# Editing a minibinder against a putative addiction module antidote protein from Deinococcus

Target sequence: MRTYRKFQDALIDELRADPEQAFAYLQVALEEFDQDGDLQHLMLAVRNVAEARGGVPELARQVGIGKTSLYKALSEDGNPTLSTISAVLHGLGYRLALAPAQPRAAS

Starting binder, 78 residues: SKEFLKLAKEIRKALKDPEFRKKLEEEVPDEELRELFIHLFETYKGKVLQVHISIVMKISPEAREELKEIIEKVKKLI

Predicted structure:
């Protein structure tokens, strides 16, 4: 019996196989968060990339965060601090940076 | 596209309605396909949802045609 978990696993495999796609995926998630402030959906995208990059337990070891705390931070109920988000992104091989705000496209 | 993003928002709202859920069961009796559809549209939104759908369609040509069919059926229900 096939379930949505099998498709989710295949999605993770695709993100793992294509690091540039994983980066673009996070950029899309960040753009949406910048527009709507929905931290839960951003953290879900971060979790998917973490799963693609060796998994949450490995990331927790790399950043020095307890495994249980990291799972909570990446969950739908999580509300991680900016420090936690920064540490997680560094563990994934990214860093926070600023870009000037662009004028809104005609809407 | 903006049209897809608007549709996805309407679908996510409709999935909260028990009567829509009942009609979805009638229109899409395949439980695995129905659960995939529900998972995608409840879990993801916006451009991130488009990326997930694109990947599902890439890895499963069968899912591509079946998801297109479900989306067309759902348009008629909402």
């Amino acid at each position: 019996m096939r379930t949505y978990r099998k498709f989710q696993d295949a999605l993770i495999d695709e993100l793992r196989a294509d690091p540039e796609q994983a980066f673009a995926y996070l950029q899309v998630a960040l753009e949406e968060f910048d527009q709507d402030g929905d931290l839960q959906h951003l953290m879900l995208a971060v979790r998917n990339v973490a799963e693609a990059r060796g998994g949450v337990p490995e990331l927790a070891r790399q950043v020095g965060i307890g495994k249980t705390s990291l799972y909570k931070a990446l969950s739908e109920d999580g509300n991680p601090t900016l420090s936690t988000i920064s540490a997680v992104l560094h563990g994934l091989g990214y860093r926070l940076a600023l870009a000037p705000a662009q004028p809104r496209a005609a809407s | 596209s903006k049209e897809f993003l608007k549709l996805a928002k309407e679908i996510r709202k409709a999935l909260k309605d028990p009567e829509f859920r009942k009609k979805l069961e009638e229109e899409v009796p395949d439980e695995e396909l129905r659960e995939l559809f529900i998972h995608l549209f409840e879990t993801y939104k916006g451009k991130v949802l488009q990326v997930h759908i694109s990947i599902v369609m890439k890895i499963s040509p069968e899912a591509r045609e079946e998801l297109k069919e479900i989306i067309e059926k759902v348009k008629k229900l909402i």

The site is largely helical. Target residues F7, L11, Y25 and V28 offer a hydrophobic surface, met mainly by the binder's fourth helix. The binder's third helix lies against the target's N-terminal region, and the loop between these two helices reaches target D36, D38, H41, L44 and N48.

All structures and outcomes here are computational estimates, and none has been measured. Each step edits the template, meaning the best design so far.

## V51L

What happens when V51, in the binder's fourth helix, becomes leucine?

V51L ranks lower. The valine rests against target Y25, but the leucine variant cannot be placed reliably on the target, so its contacts offer no explanation.

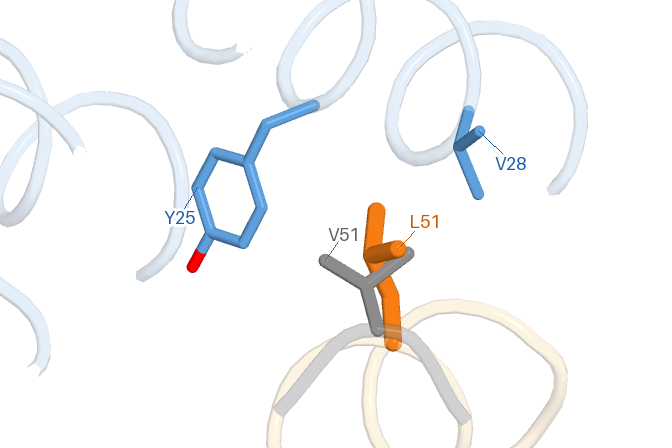
V51L beside target Y25 and V28, with the old side chain gray, the new one orange and target residues blue. Throughout, dashed lines are the polar contacts of just the one model drawn; the text follows the consensus of the predictions, so the two can differ.

## K45R

How does arginine compare with lysine at binder loop position 45?

K45R ranks about level, and the template keeps lysine. K45 forms salt bridges with target D36 and D38. Arginine retains the D38 bridge and adds a backbone hydrogen bond to target H41, while binder T43 loses its own. These changes may roughly cancel.

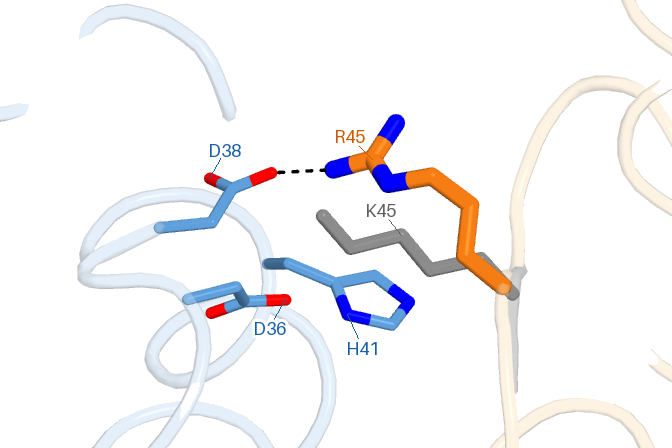
K45R with target D36, D38 and H41.

## K45L

And what does leucine do at that position?

K45L is a far poorer predicted binder, with no dependable pose. Leucine cannot form salt bridges with target D36 and D38. Since arginine is tolerated, positive charge is probably what this acidic patch needs.

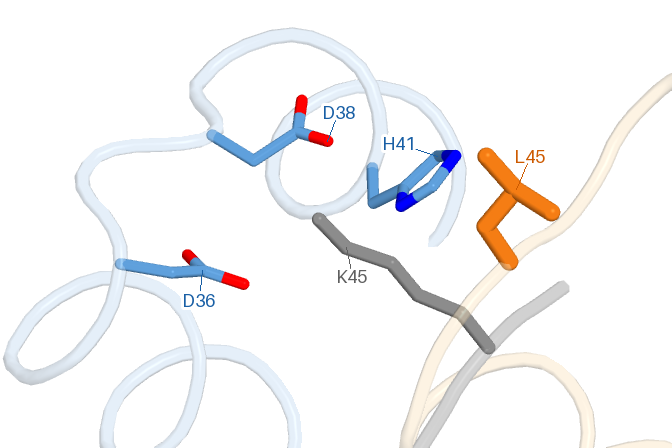
K45L with target D36, D38 and H41.

## T43S

What follows from trimming T43, at the end of the binder's third helix, to serine?

The calculation disfavors T43S. Threonine makes a backbone hydrogen bond to target H41, whereas serine only grazes that residue. Threonine's methyl group may help position the local backbone.

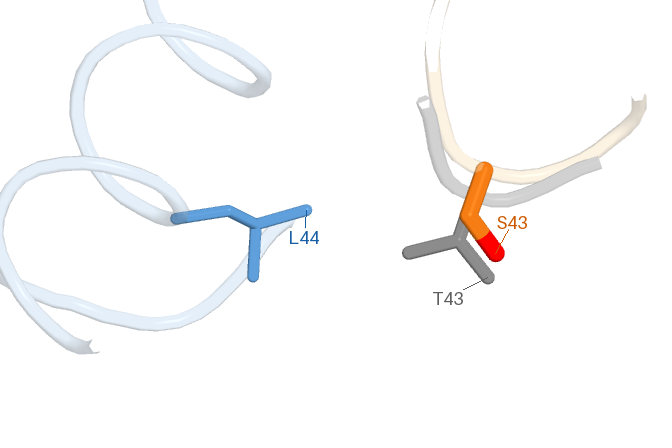
T43S near target L44.

## V51F

How does an aromatic ring fare at binder position 51?

V51F leaves the ranking essentially unchanged and is not kept. Phenylalanine still meets target Y25 and also reaches Q21, without evident benefit. Because this larger residue is tolerated, size alone seems not to explain the leucine result.

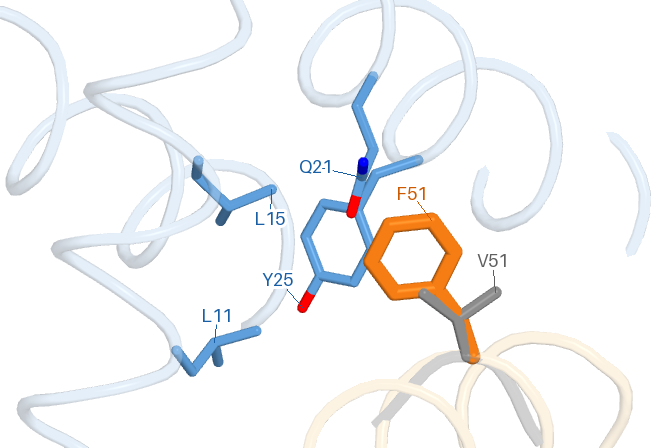
V51F among target L11, L15, Q21 and Y25.

## G46K

What if G46 in the binder's loop becomes lysine?

G46K is inferior by the score. Glycine only brushes target E32, and the variant's pose is too uncertain to interpret. The loop may rely on backbone angles that glycine adopts more easily.

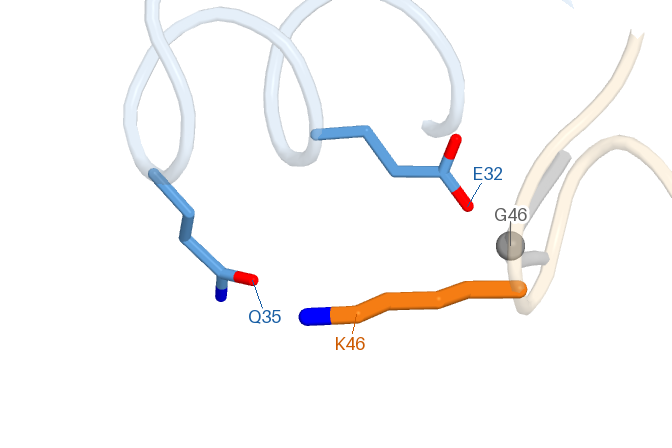
G46K near target E32 and Q35.

## K47F

What does phenylalanine do in place of K47, where the binder's fourth helix begins?

K47F is predicted to destabilize the complex. K47 has a backbone hydrogen bond to target E32, which phenylalanine could in principle preserve. With no trustworthy placement for the variant, the cause stays open.

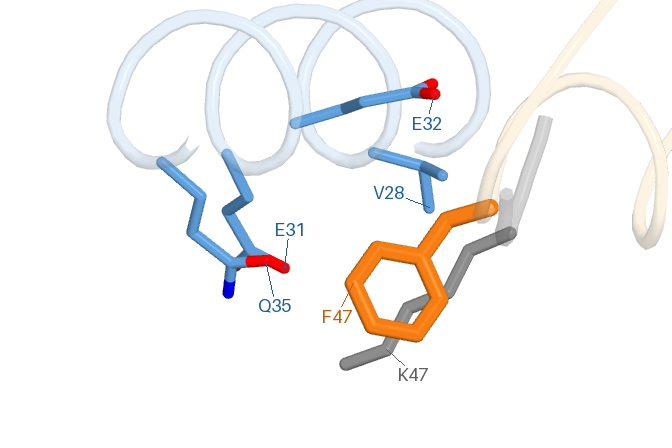
K47F with target V28, E31, E32 and Q35.

## T43K

How does the design respond to lysine at binder position 43?

T43K ranks higher and becomes the template. The position trades its backbone hydrogen bond to target H41 for a salt bridge with target E76. H41 stays engaged through a backbone hydrogen bond from binder K45 and packing from binder V48. The likely gain is a new charge pair, reached by lysine's long side chain.

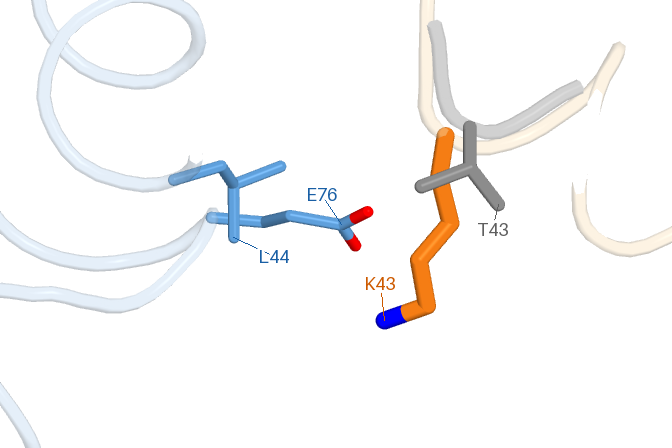
T43K with target L44 and E76.

## I59K

What about lysine in place of I59, in the binder's fourth helix?

I59K is a poorer predicted binder. Isoleucine lies against target F7 and A10. Lysine keeps A10 and forms a salt bridge with target E14, but leaves F7, while binder K45 loses its hydrogen bond to target H41. The new bridge apparently does not repay these losses in this template.

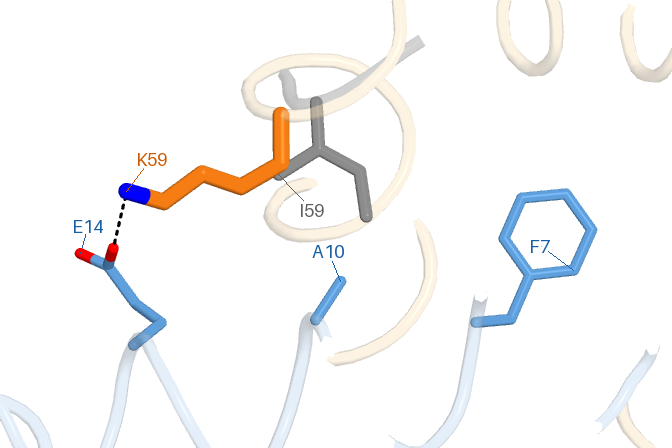
I59K with target F7, A10 and E14.

## E32D

What comes of shortening the binder's own E32, in its third helix, to aspartate?

E32D ranks lower. Aspartate keeps the contact with target T3 and adds a hydrogen bond to it, so the local contacts do not explain the drop. Farther away, target H41 loses its hydrogen bond with binder K45 and its packing with binder V48, which may contribute.

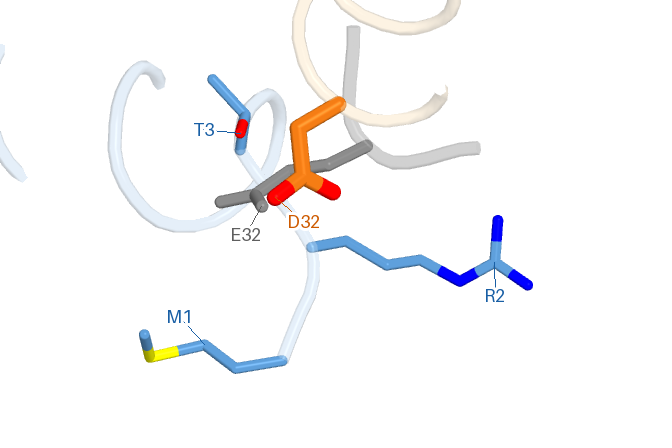
Binder E32D with target M1, R2 and T3.

## V56L

How does leucine compare with V56 in the binder's fourth helix?

V56L is disfavored by the calculation. Both side chains touch target F7, but the same distant contacts of binder K45 and V48 with target H41 disappear. The longer side chain might shift how the binder sits.

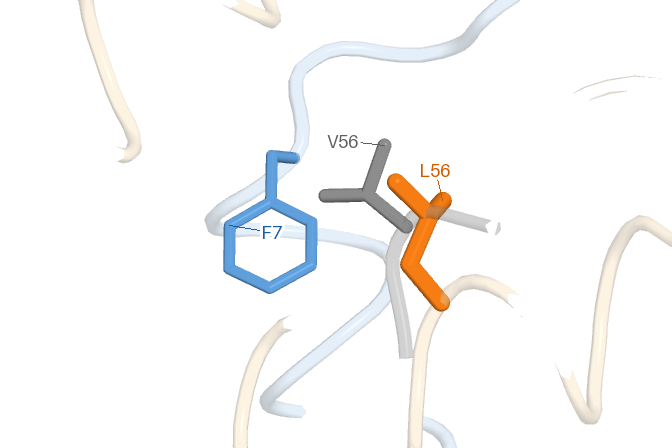
V56L beside target F7.

## L36E

What happens when L36, in the binder's third helix, becomes glutamate?

L36E is predicted to stabilize the complex and joins T43K in the template. Leucine lies against target Y4 and F7, while glutamate contacts target K6 and F7 and hydrogen bonds to the F7 backbone. Binder L33 now meets F7 too. Backbone NH groups near the start of a helix often lack partners, which may be why a carboxylate suits this spot.

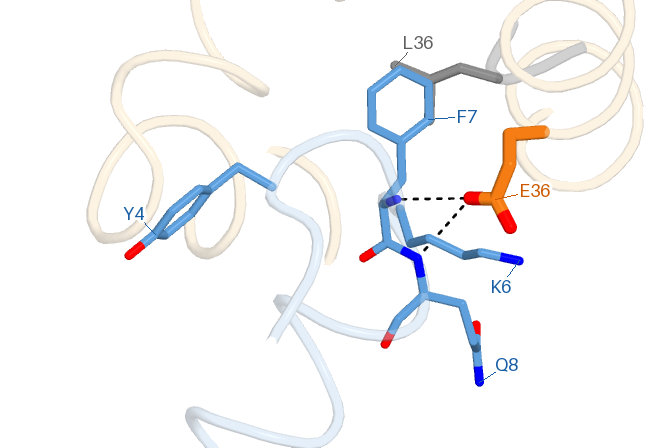
L36E with target Y4, K6, F7 and Q8.

## K45Q/V56W/A63Y

What is the effect of glutamine in the binder's loop together with aromatics in its fourth and fifth helices?

K45Q/V56W/A63Y ranks far lower and yields no reliable pose. Glutamine removes the charge that pairs with target D36 and D38, while the large rings replace small side chains against target F7. Lost attraction and crowding are both plausible, but this step cannot separate them.

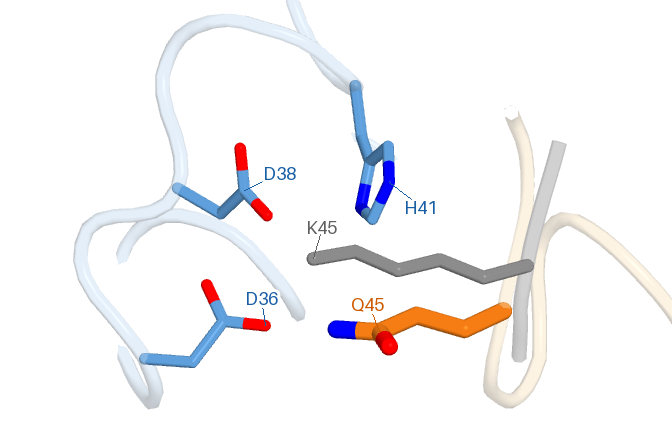
K45Q with target D36, D38 and H41.

## H52T/S54A/I59K

How do H52T, S54A and I59K fare together along the binder's fourth helix?

The combination is a far better predicted binder, and all three edits enter the template. T52 keeps histidine's contact with target L11 and hydrogen bonds to target Y25, a bond H52 makes in the starting design but no longer in the template. Position 54 has no consistent target contact before or after. K59 retains target A10 and E14 and adds D13. Nearby, binder I55 gains target Y25, and binder V56 gains target L11.

A smaller residue at 52 may let the helix settle more closely, but no single edit can take the credit. I59K alone is disfavored in an earlier template, so either its effect depends on context or the other edits outweigh it.

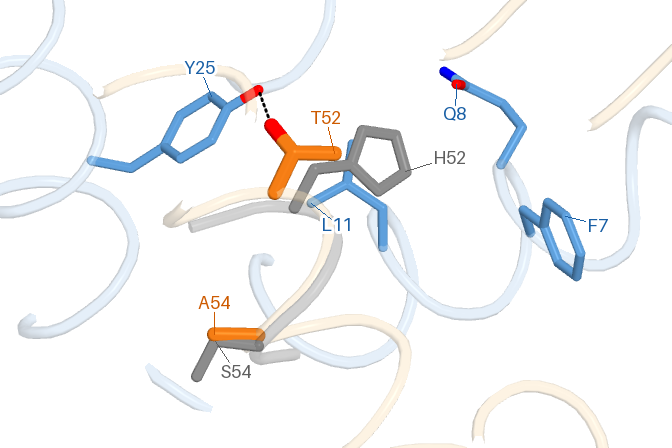
H52T and S54A with target F7, Q8, L11 and Y25.

## E32Q/L33E/K58R

What results from E32Q and L33E in the binder's third helix, with K58R in its fourth?

The calculation strongly disfavors this set. Q32 rests on target T3, position 33 leaves target F7 for M1, and R58 loses lysine's salt bridge with target E14. Binder E36 also loses the hydrogen bonds it makes in the current template to the backbone of target K6 and Q8. Disruption around either F7 or E14 could be responsible.

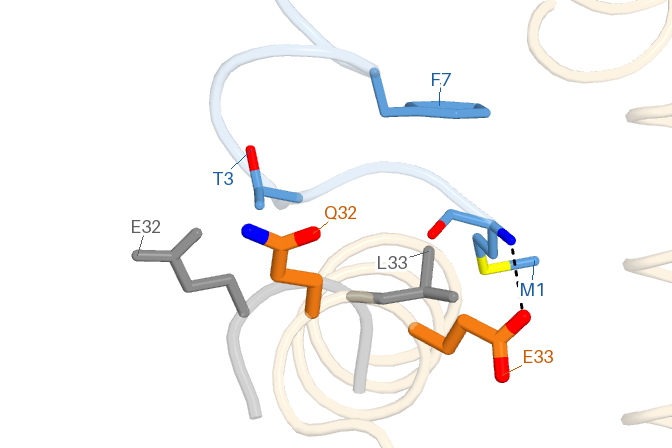
Binder E32Q and L33E with target M1, T3 and F7.

## K43M

How does methionine compare with lysine at binder position 43?

K43M is inferior by the score. Methionine still reaches target E76 but cannot form the salt bridge, and the backbone hydrogen bond to target H41 shifts from binder K45 back to position 43. This suggests that lysine's charge matters beyond its length.

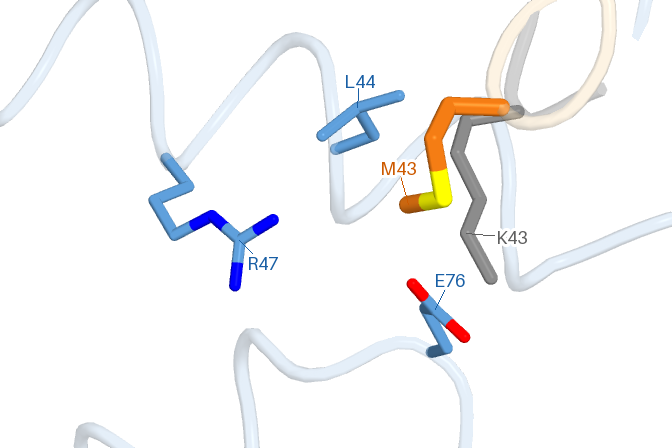
K43M with target L44, R47 and E76.

## Y44G

What if Y44 in the binder's loop becomes glycine?

Y44G is predicted to destabilize the complex. Tyrosine lies against target L44 and hydrogen bonds to target N48, whereas glycine does neither and only skims target H41. Binder V48 and V51 also lose some packing, so the ring may help seat the neighboring helix.

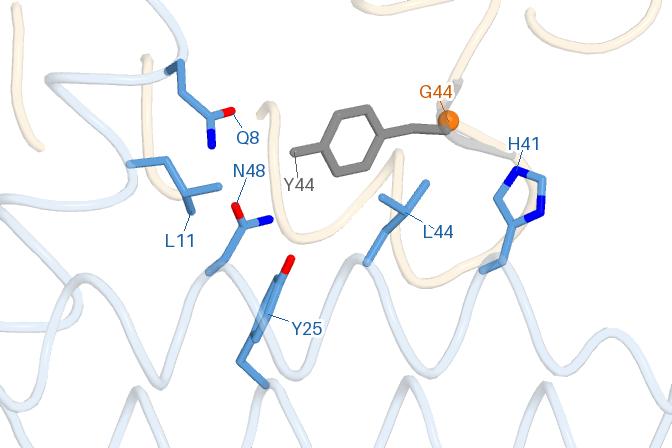
Y44G with target Q8, L11, Y25, H41, L44 and N48.

## E32K

What does reversing the charge of binder E32 do?

E32K makes no real difference to the ranking, so glutamate stays. The template's E32 has only a glancing contact with target T3 and Y4, and lysine settles against Y4. The sign of the charge appears unimportant at this edge of the interface.

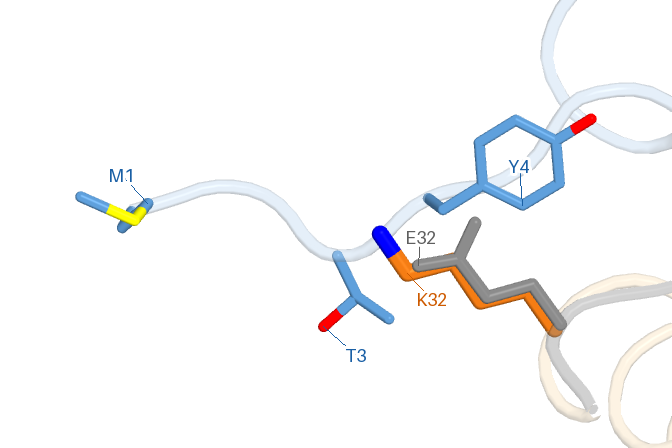
Binder E32K with target M1, T3 and Y4.

## L33G

How does the design respond to glycine in place of binder L33?

L33G is a far poorer predicted binder. Leucine's packing against target F7 vanishes, and glycine scarcely reaches target Y4. Binder E36 also loses its contact with target R5 and its hydrogen bonds to the K6 and Q8 backbone. Leucine probably holds this region in place, though glycine may also weaken the binder's helix.

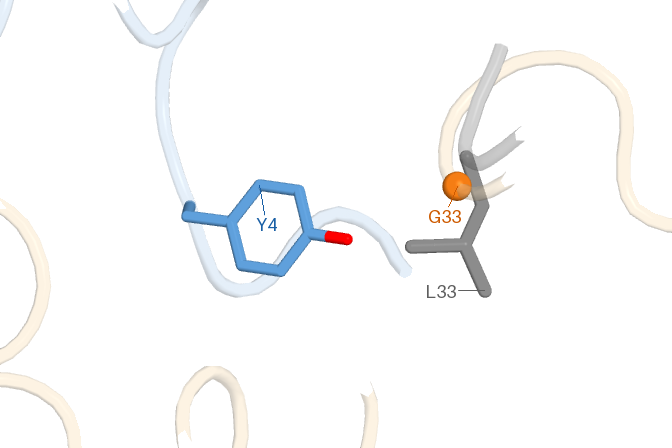
L33G near target Y4, with the old binder laid onto the new pose.

## The final design

The best design carries L36E/T43K/H52T/S54A/I59K. It ranks far higher than the start, and its interface is predicted with confidence.

Final sequence: SKEFLKLAKEIRKALKDPEFRKKLEEEVPDEELREEFIHLFEKYKGKVLQVTIAIVMKKSPEAREELKEIIEKVKKLI

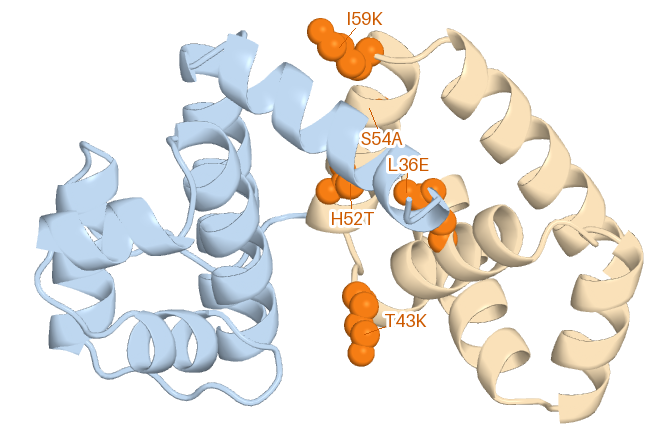
The final complex, with the target pale blue, the binder pale orange and side chains that differ from the start as orange spheres.

## What does this target want from a binder?

The predictions favor positive charge facing the target's acidic residues: lysine at binder position 43 for E76, and lysine or arginine at 45 for the patch around D38. Binder K58 likewise pairs with target E14. Near the target's N-terminus they favor glutamate at binder position 36, bonding to the backbone of target K6 to Q8, while binder E62 and E66 pair with the K6 side chain.

Hydrophobic packing carries the rest of the modelled interface. Binder L33, V56, A63 and L67 surround target F7, and binder V48, V51 and I55 cover the surface formed by target L11, Y25 and V28. Tyrosine at binder position 44 supplies both packing and a hydrogen bond. So does binder T52, although it is tested only together with A54 and K59.

The calculations argue against removing the charge at binder positions 43 or 45, cutting L33 or Y44 down to glycine, and the edits G46K and K47F. Even the conservative E32D, T43S, V51L and V56L are disfavored, and an added contact does not by itself make a better predicted binder.